Biochemist: The target is the Trp repressor: MDKHFSEICEFLAKTDDAKTIARFLESLLTPKEVKTLSSRWQIVKLLDQGVPQRKIAKDLHLSLCKITRGSKELKKRNSILKKAISQYQTDG

The starting minibinder is: SPSMKQLARAFYIAAVIYMMIMMDKIDDSDLSEEEKEKLEKELDKVNEELWKIYEELEKKAAAENQ

Structural biologist: The structures and binding effects, however plausible, are all computed rather than measured.

Biochemist: The first round makes the binder mutation A14D. Would it bind weaker than the starting design, or stronger?

Structural biologist: Much weaker, the predictions say. A14, in the binder's first helix, rests against target F5, and with aspartate there is no reliable pose. A charge probably suits that hydrophobic surface poorly. The starting design remains the current lead.

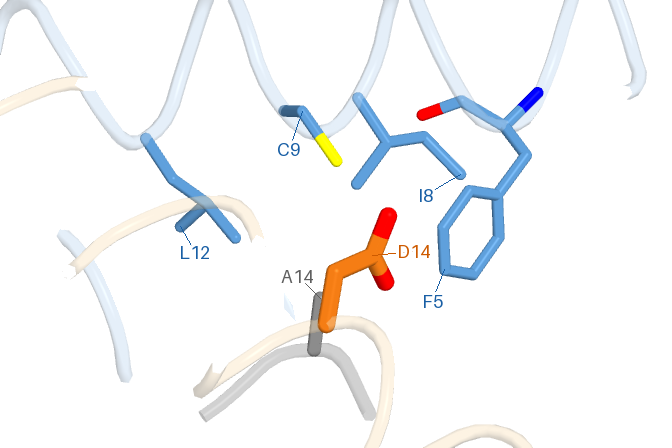
A14D near target F5, I8, C9 and L12, with the old side chain gray, the new one orange and target residues blue. In every panel, a dashed line is a polar contact in that particular model; the text counts only contacts that most of the models share.

Biochemist: I only have budget for improvements. Does L7V with F11S qualify?

Structural biologist: It doesn't; predicted binding goes down. In the first helix, V7 meets target A13 more fully than leucine does, but S11 gives up phenylalanine's packing against target C9. Losing that ring may be the cost, though neither mutation is isolated.

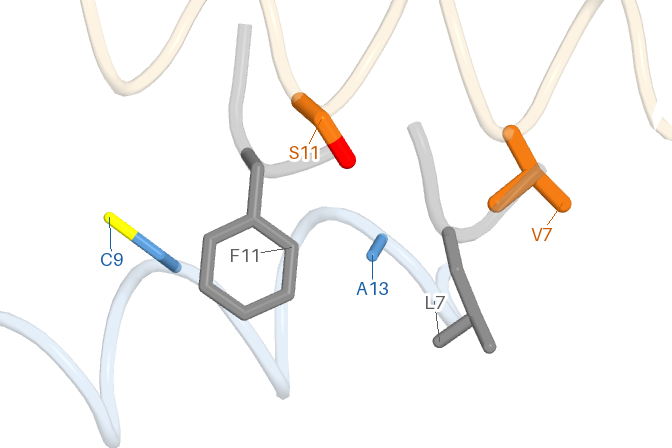
L7V and F11S beside target C9 and A13.

Biochemist: How would you classify D24Y: affinity-enhancing, affinity-reducing or neutral?

Structural biologist: Strongly affinity-reducing, as modelled. D24, in the first helix, hydrogen-bonds to target T36 and forms salt bridges with target R40 and K66. Tyrosine leaves the binder's placement uncertain, plausibly because a bulky, neutral ring cannot replace a compact acid among those positive charges.

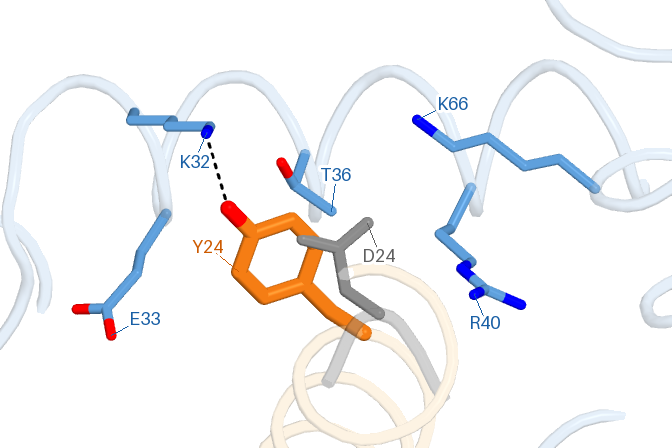
D24Y among target K32, E33, T36, R40 and K66.

Biochemist: Would you expect P2F with M23E to loosen the binder's hold?

Structural biologist: Yes, I expect it to loosen considerably. F2, in the opening loop, keeps proline's contact with target A13 and adds K14. In the first helix, M23 lies against target R40, R69, E73 and L81; glutamate pairs with both arginines but leaves the other two, and the pose shifts. Salt bridges may be a poor exchange for methionine's packing, although P2F could contribute.

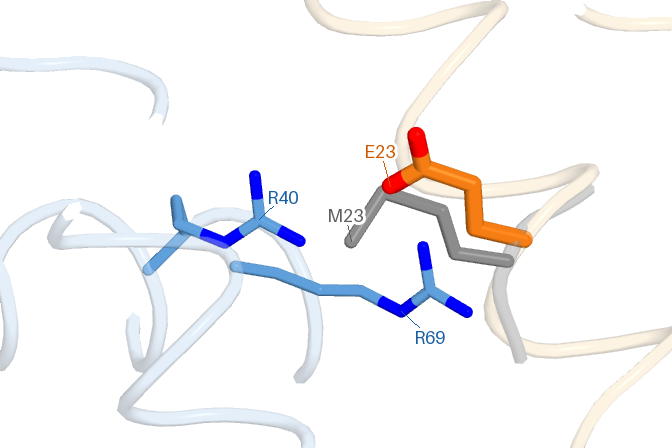
M23E with target R40 and R69, the old binder overlaid on the new pose.

Biochemist: Should I worry that L7I might wreck binding?

Structural biologist: No, it seems to leave predicted binding alone. Isoleucine settles against target A13, which leucine only grazes, while binder Y12 loses its hydrogen bonds to the target backbone at K83 and A84. The current lead stays.

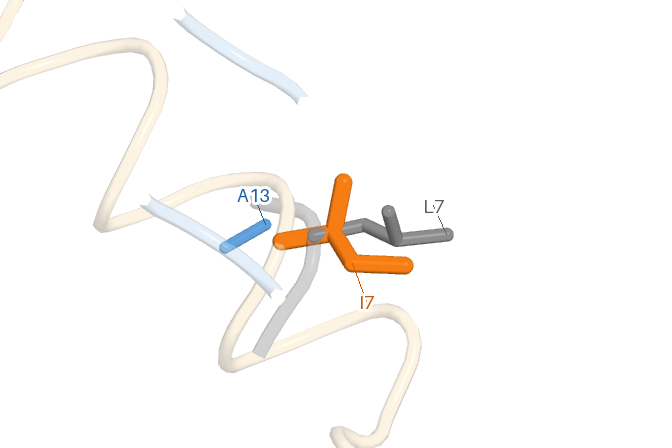
L7I beside target A13.

Biochemist: Is E40N harmful or helpful to the complex?

Structural biologist: Harmful, in the predictions. E40, in the binder's second helix, forms salt bridges with target R69 and K72, whereas asparagine offers only a hydrogen bond to R69. That basic patch appears to prefer a negative charge.

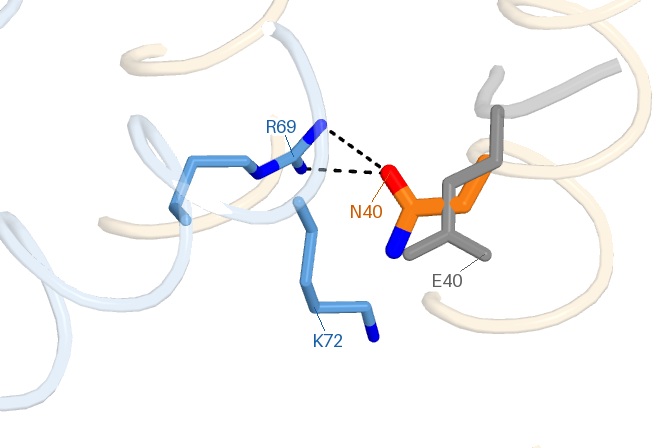
E40N with target R69 and K72.

Biochemist: Would M20F bind weaker than the current lead, or stronger?

Structural biologist: Stronger, by prediction. M20, in the first helix, sits among target L37, R40, W41 and L81. Phenylalanine keeps those neighbors and also reaches target V44, so the ring probably fills this largely hydrophobic pocket better. M20F is carried forward.

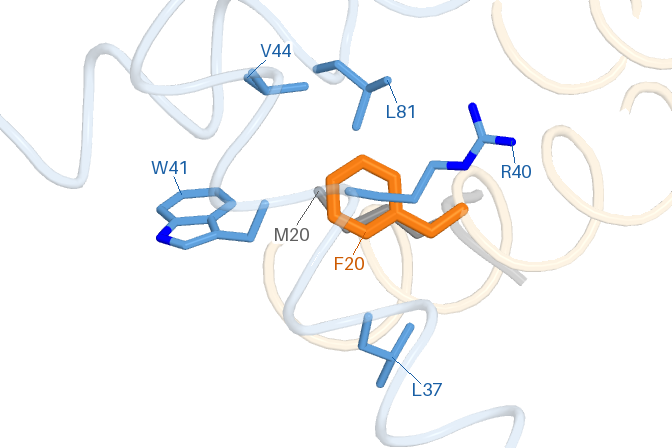
M20F among target L37, R40, W41, V44 and L81.

Biochemist: The next round combines F11R and L43M. Does that earn a place in my budget?

Structural biologist: It doesn't; computed binding falls sharply. In the current lead, F11 touches target I80, while arginine lies against target C9. Position 43, in the second helix, contacts target E73 either way. Charge on a nonpolar surface is a reasonable suspect, but the two effects aren't separated.

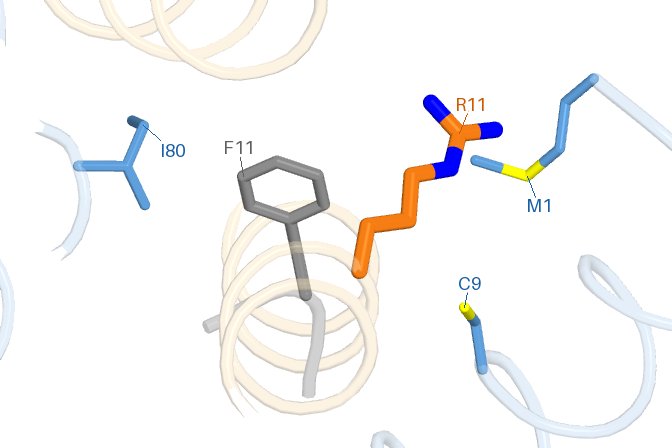
F11R with target M1, C9 and I80.

Biochemist: Classify Q6E with F20E for me.

Structural biologist: Predicted to be severely affinity-reducing. Beforehand, Q6 in the first helix touches target A13, and F20 occupies the pocket by target W41. Afterward, no dependable pose emerges. Burying an acid in that pocket is the likelier problem, though Q6E may share the blame.

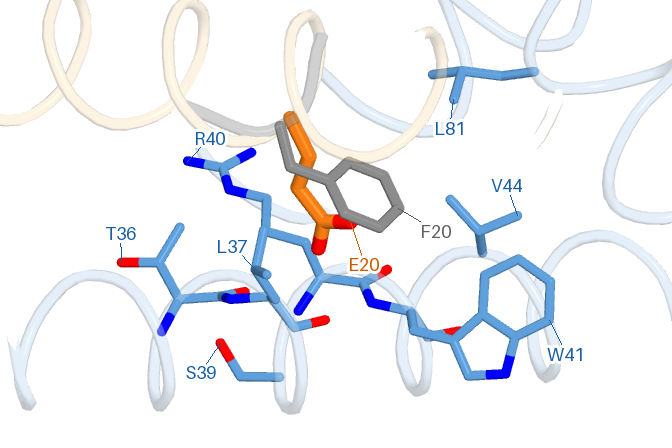
F20E overlaid on the earlier design's pose, near target L37, R40, W41, V44 and L81.

Biochemist: Would you expect Y54F to loosen the hold?

Structural biologist: No, the modelled hold is about unchanged. This second-helix ring still rests on target I80 and K83. The hydroxyl's hydrogen bond to K83 disappears, suggesting that it adds little. The current lead keeps tyrosine.

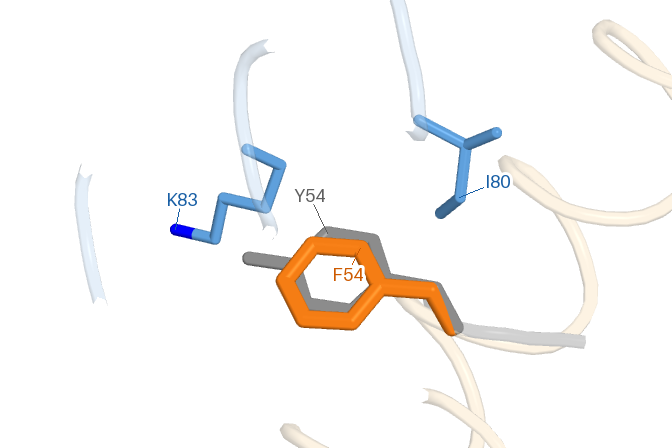
Y54F beside target I80 and K83.

Biochemist: Should I be worried about V16T with D44H?

Structural biologist: No, the pair is predicted to enhance binding. In the first helix, T16 retains valine's contact with target L81 and trades W41 for A84. In the second, D44 forms a salt bridge with target K76 but sits near the like-charged target E73. Histidine hydrogen-bonds to E73 and makes a backbone hydrogen bond with K76. Relieving repulsion may help, but neither mutation can be credited alone. Both join the current lead.

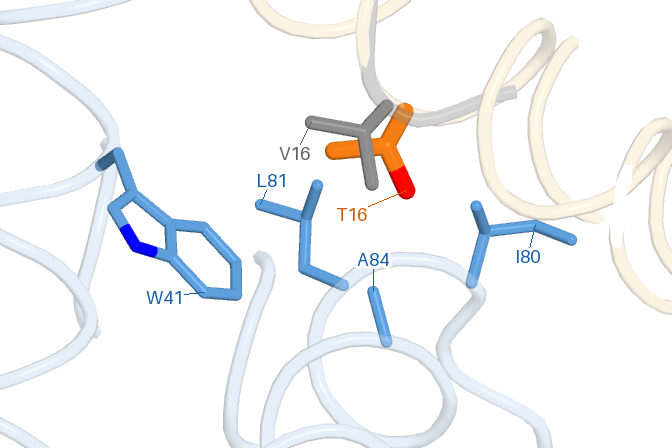
V16T among target W41, I80, L81 and A84.

Biochemist: Is Y12L harmful or helpful?

Structural biologist: Helpful, as computed. Y12, in the first helix, lies along target K83, A84 and Q87. Leucine keeps these and adds target I80, so its branched, nonpolar shape may fit better. Binder M19 also regains contact with I80. Y12L is carried forward.

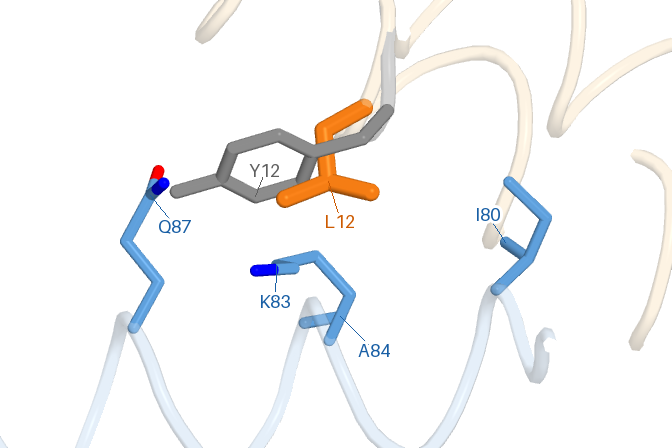
Y12L with target I80, K83, A84 and Q87.

Biochemist: Would W51S bind weaker than the current lead, or stronger?

Structural biologist: Probably neither; the predictions are roughly equal. W51, in the second helix, covers target N78, S79, I80 and K83. Serine covers less but hydrogen-bonds to K83 and the N78 backbone, while binder E55 gains a salt bridge with K83. These polar contacts may offset the lost packing. The current lead keeps tryptophan.

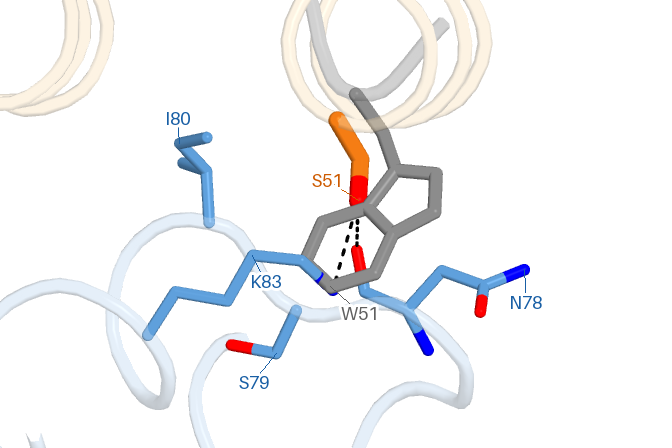
W51S near target N78, S79, I80 and K83.

Biochemist: Does N47D qualify for my budget?

Structural biologist: It doesn't; expected binding drops. N47, in the second helix, hydrogen-bonds to the target backbone at N78 and I80. Aspartate keeps the I80 bond and gains a salt bridge with target K76, but loses the N78 bond and brings negative charge near target E73. Those costs apparently outweigh the gain.

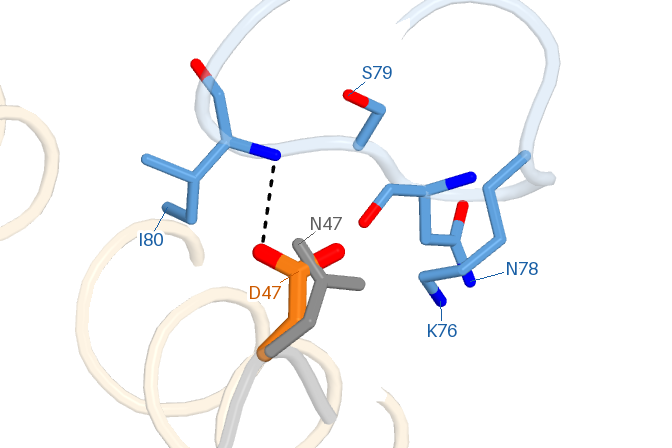
N47D with target K76, N78, S79 and I80.

Biochemist: Is A10F with F20Y affinity-enhancing, affinity-reducing or neutral?

Structural biologist: Markedly affinity-reducing, in the model. A10, in the first helix, touches target C9, L12 and A13; phenylalanine loses A13, and binder F11 and A14 lose contacts nearby. Y20 has the same neighbors as F20. Crowding at position 10 or a buried hydroxyl at 20 could be responsible; the contacts don't settle it.

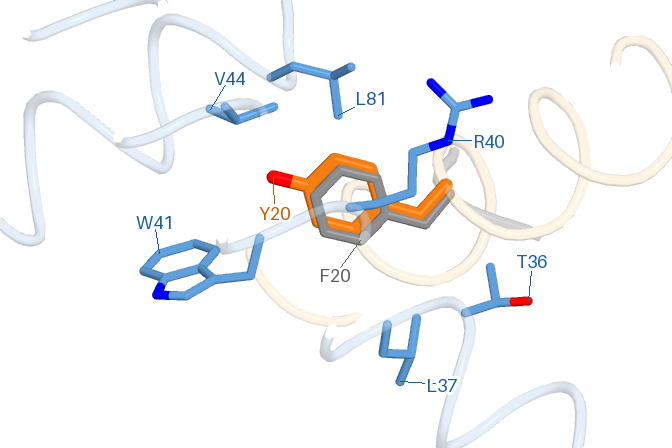
F20Y among target T36, L37, R40, W41, V44 and L81.

Biochemist: Would you expect N47L with W51H to loosen the hold?

Structural biologist: Yes, the predicted hold loosens greatly. L47 touches target I80, but its side chain cannot make asparagine's hydrogen bonds to the backbone. H51 keeps target N78 and I80 while losing S79 and K83. Since position 51 tolerates serine, I suspect N47L, although this round doesn't isolate it.

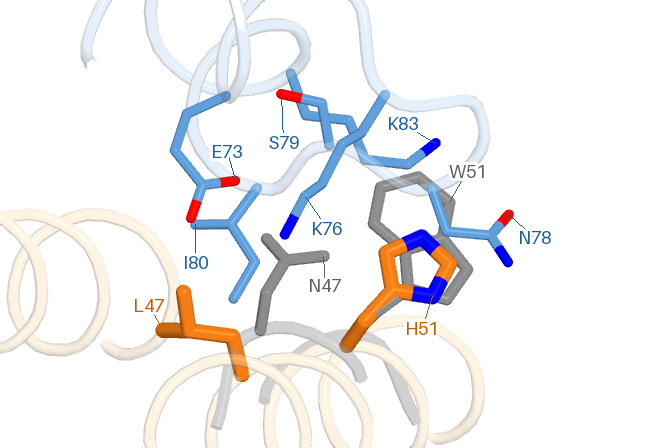
N47L and W51H near target E73, K76, N78, S79, I80 and K83.

Biochemist: Which design comes out best overall?

Structural biologist: The one carrying Y12L, V16T, M20F and D44H. It is predicted to bind far better than the start, with a confidently modelled interface. Its sequence is: SPSMKQLARAFLIAATIYMFIMMDKIDDSDLSEEEKEKLEKELHKVNEELWKIYEELEKKAAAENQ

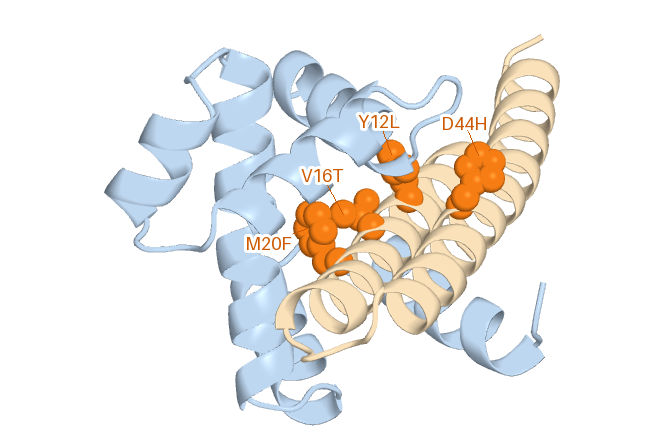
The whole final complex, with the target pale blue, the binder pale orange and side chains that differ from the start as orange spheres.

Biochemist: So what does this target want from a binder?

Structural biologist: The predictions favor nonpolar packing bordered by well-placed polar groups. On the binder, that means phenylalanine at 20 for the pocket around target W41 and V44, and leucine at 12 against target I80. Acids at 24 and 40 suit target R40 and R69, which binder D27 also engages, and asparagine at 47 suits the target loop's backbone. Binder T16 and H44 are favored as a pair.

Less certainly, because the evidence comes from double mutations, the predictions favor keeping binder position 10 small and positions 11 and 23 hydrophobic. Positions 7, 51 and 54 tolerate some change. They argue against an acid at 14 or 47, a bulky ring at 24, and probably any polar group in the pocket that position 20 fills.